A lysine on a loop of the ComF family protein, our target, lies against a cluster of aspartates in the antibody Fv designed to bind it. Next to it is a phenylalanine, and the site extends to a stretch carrying tyrosines and a helix carrying arginines. All structures here are computed, as is every verdict on whether a swap strengthens, weakens or maintains binding; nothing is measured.

The target: MGTAAYARCYDPSGARYGIPTFPWKFAPDGYATRRQLRARGLRPGGQEVAAQLMRTSRRRRAGVSVAFLYRVDQAKPVRPMTSRKWGALALAMLARRTCPACGVVYDYCIPVSLGMCVLCADADRPRTF

The starting antibody: VH: QVQLQESGPGLVKPSETLSLTCTVSGFPIVMHTIHWVRQAPGKGLEWLGVIDFDGDADYNTPFTSRLTISVDTSKNQFSLKLSSVTAADTAVYYCARNHGSPFEHWGQGTLVTVSS VL: EIVLTQSPDFQSVTPKEKVTITCRASQSIEDFLHWYQQKPDQSPKLLIKHASTLQSGIPSRFSGSGSGTDFTLTINSLEAEDAATYYCQQTYDGPLTFGQGTKLEIK

Numbering runs sequentially along each chain. Heavy-chain Asp56 and Asp58 form salt bridges with that lysine, target Lys25, while the light chain covers target Tyr6 and Tyr10. Each candidate is built from the running best, initially this design, and compared with it.

Glutamate in place of heavy-chain Gly100 is predicted to be harmful. This CDR-H3 glycine just grazes target Phe26, Ala27 and Pro28, so there may be little room for a side chain. The candidate cannot be placed reliably on the target, which leaves that explanation unconfirmed.

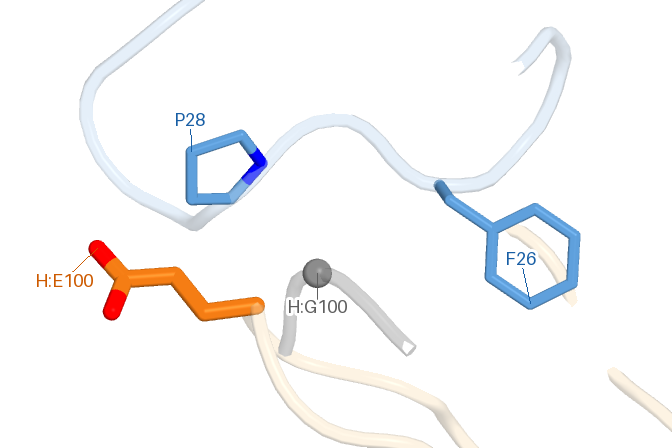
Glutamate in place of heavy-chain Gly100 near target Phe26 and Pro28, with the old residue gray, the new orange and the target blue. Throughout, dashed lines are the polar contacts of just the one model drawn; the text follows the consensus of the predictions, so the two can differ.

Glutamine in place of heavy-chain Asp58, together with phenylalanine in place of light-chain Gly94, scores below the running best. The first swap removes a charge paired with target Lys25, and the second puts a ring where glycine skims target Met1 and Tyr6. Either could be responsible, and the modelled arrangement is uncertain.

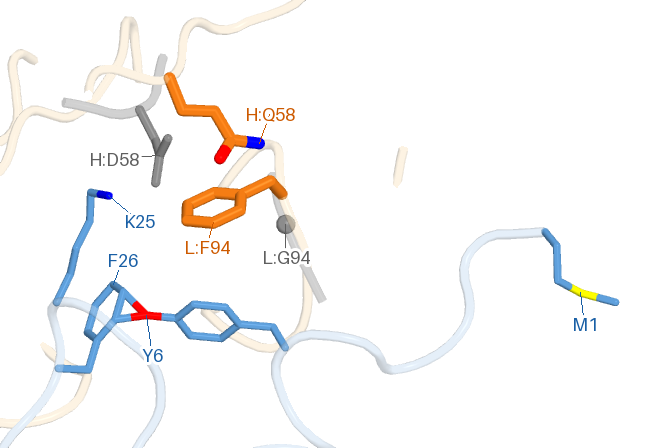
Glutamine at heavy-chain 58 and phenylalanine at light-chain 94, with target Met1, Tyr6, Lys25 and Phe26.

With glutamate in place of heavy-chain Phe53 and serine in place of heavy-chain Asn98, the predicted effect is negative. The phenylalanine rests on target Gln36 and Ala39, the asparagine on target Phe26. Both swaps plausibly sacrifice packing, but no dependable structure emerges and their effects cannot be separated.

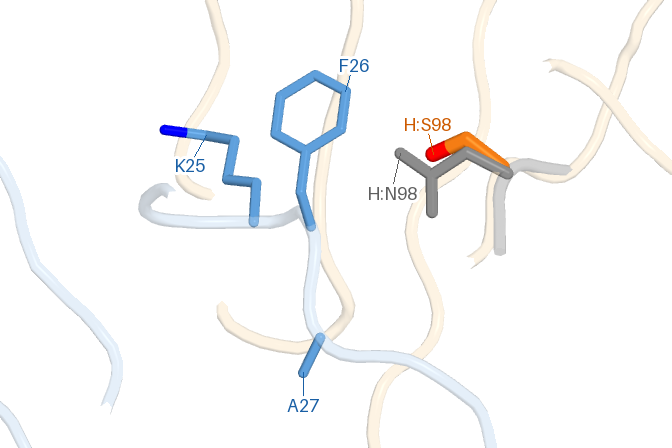
Serine at heavy-chain 98, overlaid on the earlier pose, with target Lys25, Phe26 and Ala27.

Asparagine in place of heavy-chain His99 scores far above the running best and is carried forward. Histidine in this CDR-H3 position simply lies against target Pro28 and Asp29. Asparagine stays against Asp29 and hydrogen-bonds to its backbone. That bond probably explains the gain, which comes even though light-chain Tyr92 loses a backbone hydrogen bond to target Tyr6.

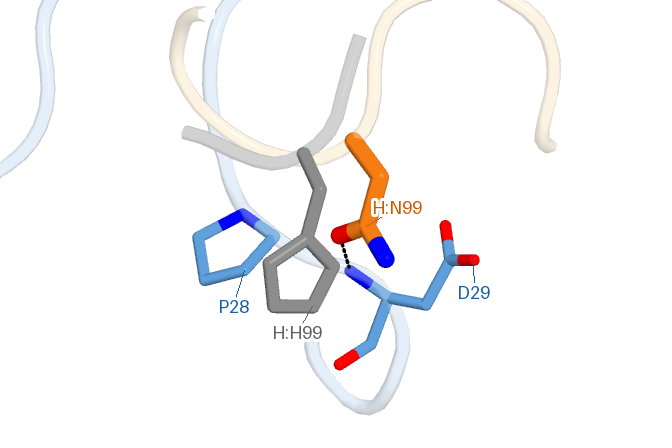
Asparagine in place of heavy-chain His99, with target Pro28 and Asp29.

Aspartate in place of the new heavy-chain Asn99 is predicted to be harmful. It keeps the backbone hydrogen bond and the packing, but brings a negative charge close to target Asp29. Since asparagine and aspartate are nearly the same shape, repulsion is the likely cause.

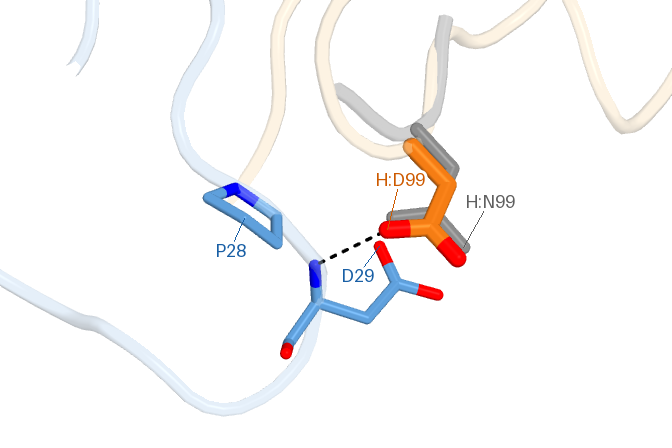
Aspartate at heavy-chain 99, with target Pro28 and Asp29.

Isoleucine in place of heavy-chain Val30 scores about level with the running best, so valine stays. In CDR-H1, valine touches Ala39 and Arg40 of the target helix while its backbone hydrogen-bonds to Gln36. Isoleucine keeps that bond and leans on Gln36 and Arg40. Some contacts elsewhere drop away without apparent cost.

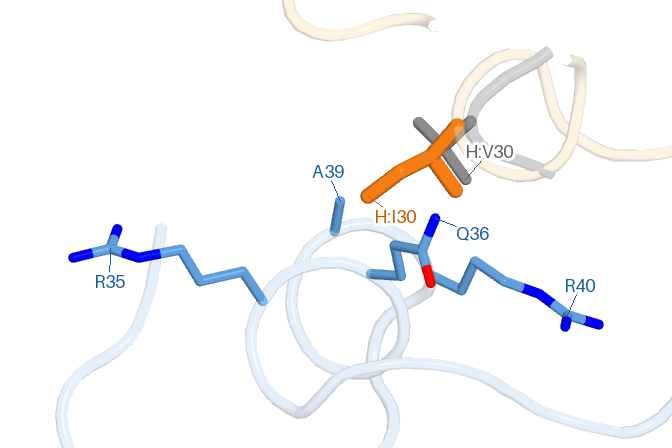
Isoleucine at heavy-chain 30, beside target Gln36, Ala39 and Arg40.

For aspartate in place of heavy-chain Asn98, the predicted effect is strongly negative. In the running best, this asparagine hydrogen-bonds to the backbone of target Lys25 and sits against Phe26. The candidate has no trustworthy pose, but aspartate lacks the amide's hydrogen-bond donor, and burying its charge beside an aromatic ring could be costly.

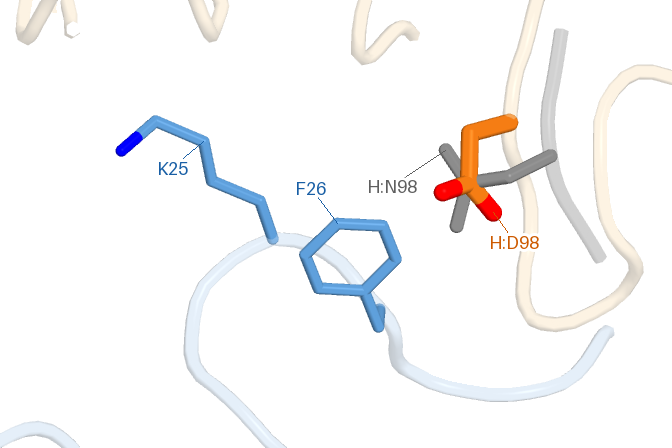
Aspartate at heavy-chain 98, with target Lys25 and Phe26.

Threonine in place of heavy-chain Asn98 scores below the running best. It still meets target Phe26 but loses the bond to the Lys25 backbone. This suggests that packing alone is insufficient here, and that the amide's reach and geometry matter.

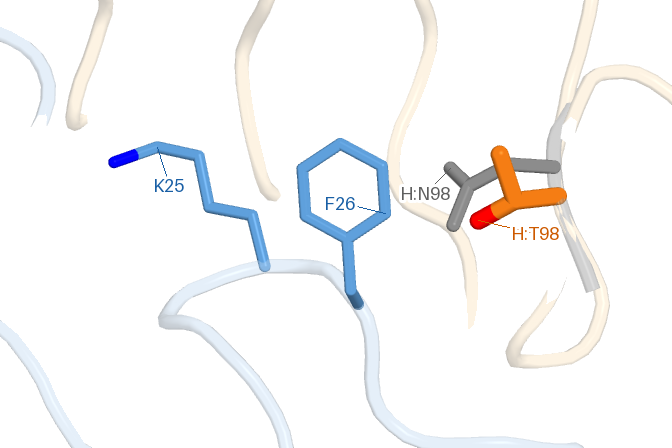
Threonine at heavy-chain 98, with target Lys25 and Phe26.

Phenylalanine in place of light-chain Leu96 is predicted to be harmless, but offers no gain and is not kept. In the running best, this CDR-L3 leucine only brushes target Phe26, whereas the ring presses on Thr3, Tyr6 and Phe26. Light-chain Asp93 meanwhile loses a hydrogen bond to the backbone of target Ala4, perhaps offsetting the extra packing.

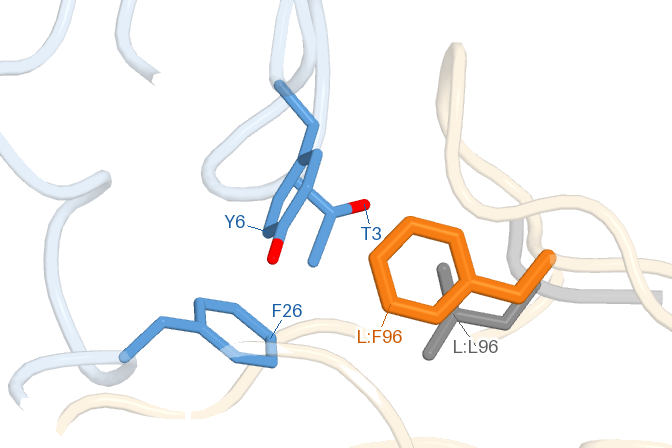
Phenylalanine at light-chain 96, with target Thr3, Tyr6 and Phe26.

Tyrosine in place of heavy-chain Val30 has a neutral predicted effect, leaving the running best unchanged. Despite its size, it reproduces valine's contacts with target Gln36, Ala39 and Arg40.

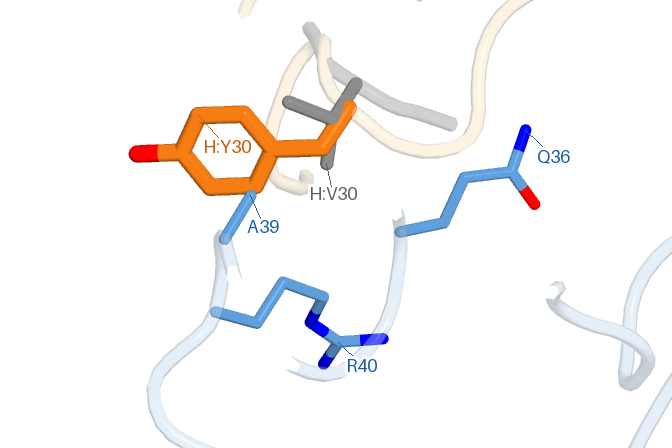
Tyrosine at heavy-chain 30, beside target Gln36, Ala39 and Arg40.

Serine in place of heavy-chain Val30 scores about the same and is also set aside. It touches target Gln36 but gives up the backbone bond and the packing against Ala39 and Arg40, so those contacts appear to contribute little.

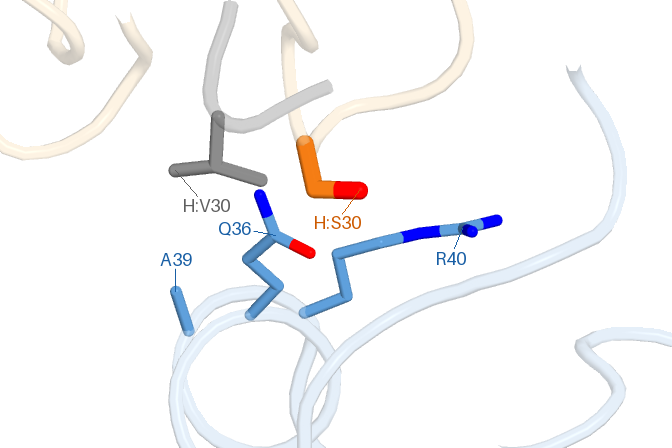
Serine at heavy-chain 30, beside target Gln36, Ala39 and Arg40.

Isoleucine in place of light-chain Thr91 is predicted to be helpful and joins the running best. Threonine in this CDR-L3 position contacts target Tyr6, and isoleucine reaches Phe26 as well. Trading a hydroxyl for a longer hydrocarbon branch probably suits the space between these aromatic rings.

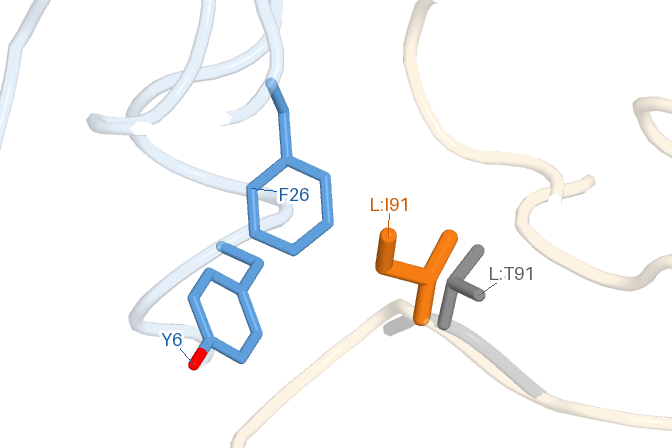
Isoleucine in place of light-chain Thr91, with target Tyr6 and Phe26.

A candidate with tyrosine in place of heavy-chain Val30 and asparagine in place of heavy-chain Ser101 roughly ties the running best, and neither swap is kept. Tyrosine retains only valine's contact with target Arg40. Serine skims target Tyr10 and Phe26, and asparagine merely skims Phe26, so neither polar side chain really engages the rings.

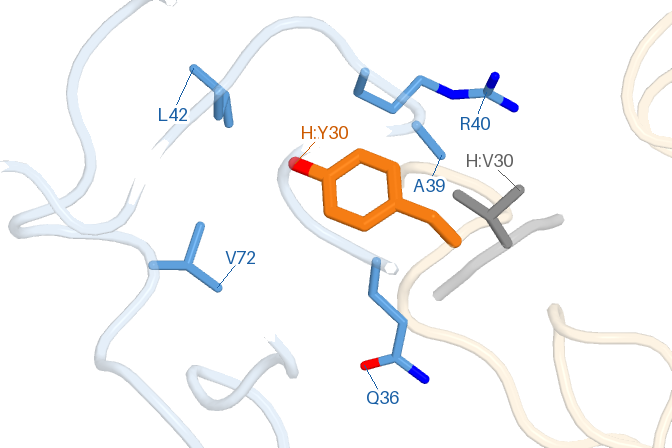
Tyrosine at heavy-chain 30, with target Gln36, Ala39, Arg40, Leu42 and Val72.

Alanine in place of heavy-chain Val30, paired with leucine in place of heavy-chain Val50, is predicted to be harmless, without displacing the running best. Alanine keeps just the backbone bond to target Gln36, while leucine extends the CDR-H2 contact with Lys25 to include Phe26. Both swaps may be neutral, or a loss and a gain may cancel.

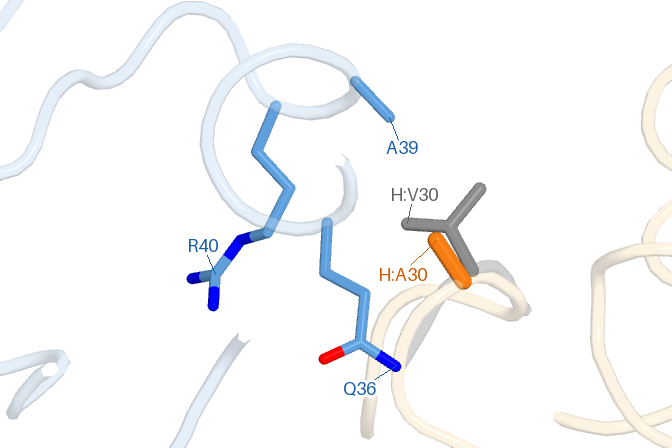
Alanine at heavy-chain 30, beside target Gln36, Ala39 and Arg40.

Leucine in place of heavy-chain Gly100, with tyrosine in place of light-chain Phe32, scores far below the running best. Glycine lies close to the target's Phe26 loop, and phenylalanine rests on target Ala7 and Tyr10. Where their replacements sit is unclear. Crowding at position 100 would fit the earlier glutamate result, though the tyrosine's added hydroxyl could also contribute.

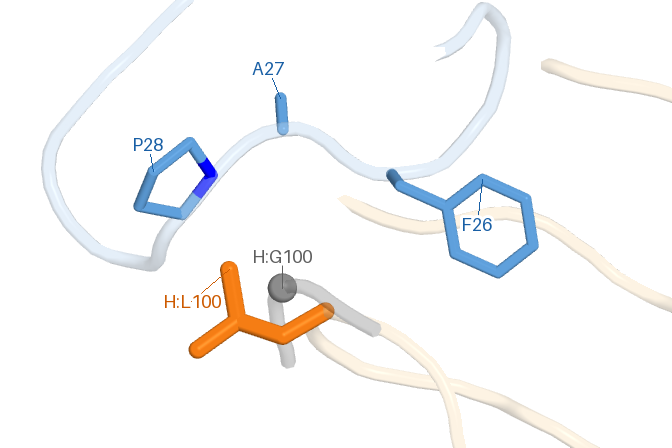
Leucine at heavy-chain 100, with target Phe26, Ala27 and Pro28.

With tyrosine in place of heavy-chain Met31 and leucine in place of heavy-chain Ser101, the predicted effect is positive, and both are carried forward. Tyrosine keeps methionine's contacts with target Ala32 and Gln36 and exchanges Arg40 for Val72. Leucine settles against target Tyr10, Pro23 and Phe26, where serine made only glancing contact. Light-chain Gly94 also gains a backbone hydrogen bond with target Ala4. Better burial of nonpolar surface is a plausible reason, but neither swap can be credited alone.

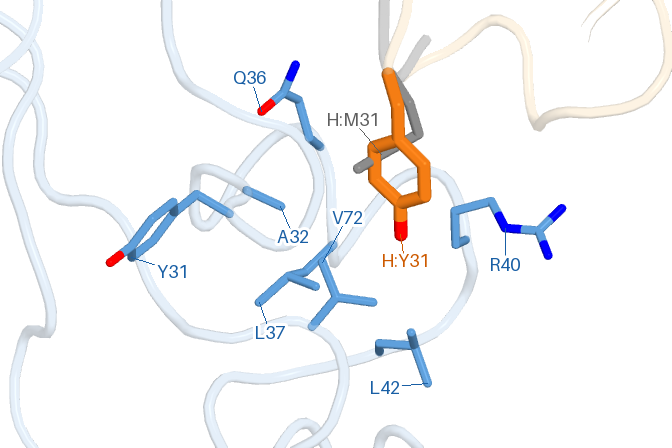
Tyrosine in place of heavy-chain Met31, with target residues including Ala32, Gln36, Arg40 and Val72.

Glycine in place of heavy-chain Pro28 scores on a par with the running best, so proline stays. Proline's contact with target Arg40 disappears, and glycine finds no lasting partner, but heavy-chain Phe53 and Asn76 pick up the arginine. Heavy-chain Asp54 trades its salt bridge with target Arg35 for a hydrogen bond to Gln36. Contacts along this helix seem able to rearrange at little cost.

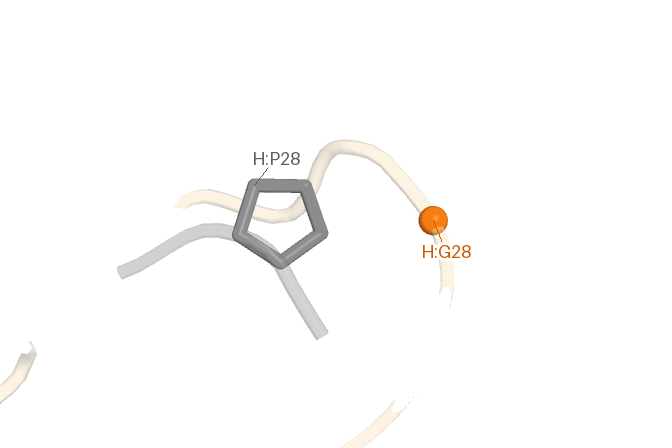
Glycine in place of heavy-chain Pro28, with the earlier binder overlaid on the new pose and no target residue near enough to draw.

The best design overall carries heavy-chain Tyr31, Asn99 and Leu101 and light-chain Ile91. It scores far above the start, and its interface is predicted with confidence.

Its sequence: VH: QVQLQESGPGLVKPSETLSLTCTVSGFPIVYHTIHWVRQAPGKGLEWLGVIDFDGDADYNTPFTSRLTISVDTSKNQFSLKLSSVTAADTAVYYCARNNGLPFEHWGQGTLVTVSS VL: EIVLTQSPDFQSVTPKEKVTITCRASQSIEDFLHWYQQKPDQSPKLLIKHASTLQSGIPSRFSGSGSGTDFTLTINSLEAEDAATYYCQQIYDGPLTFGQGTKLEIK

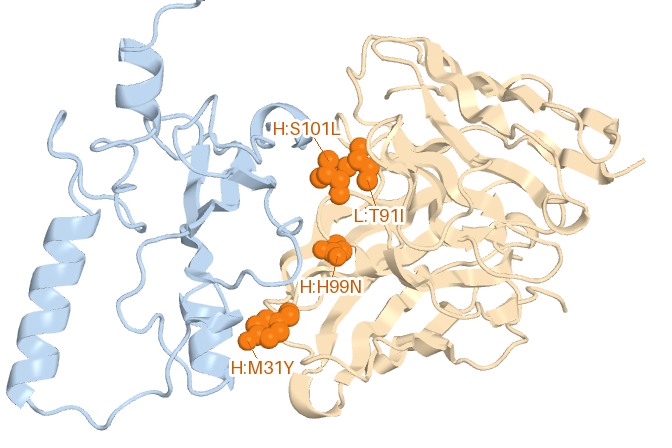
The whole final complex, with the target pale blue, the antibody pale orange and side chains that differ from the start as orange spheres.

The predictions favor a binder that closely fits the target loop from Lys25 to Asp29. That means neutral amides at heavy-chain 98 and 99 to hydrogen-bond with the loop's backbone, and glycine at heavy-chain 100. The best design also keeps heavy-chain Asp56 and Asp58 paired with target Lys25, although neither is tested alone.

Around target Tyr6, Tyr10 and Phe26, the predictions favor aliphatic side chains: isoleucine at light-chain 91, and leucine at heavy-chain 101 when combined with heavy-chain Tyr31 over by the arginine-bearing helix. Extra contact does not always pay, as phenylalanine at light-chain 96 shows, and heavy-chain 28 and 30 tolerate the swaps tried. The changes to avoid are acidic side chains at heavy-chain 98 through 100, loss of the amide at 98 and, probably, any added bulk at 100.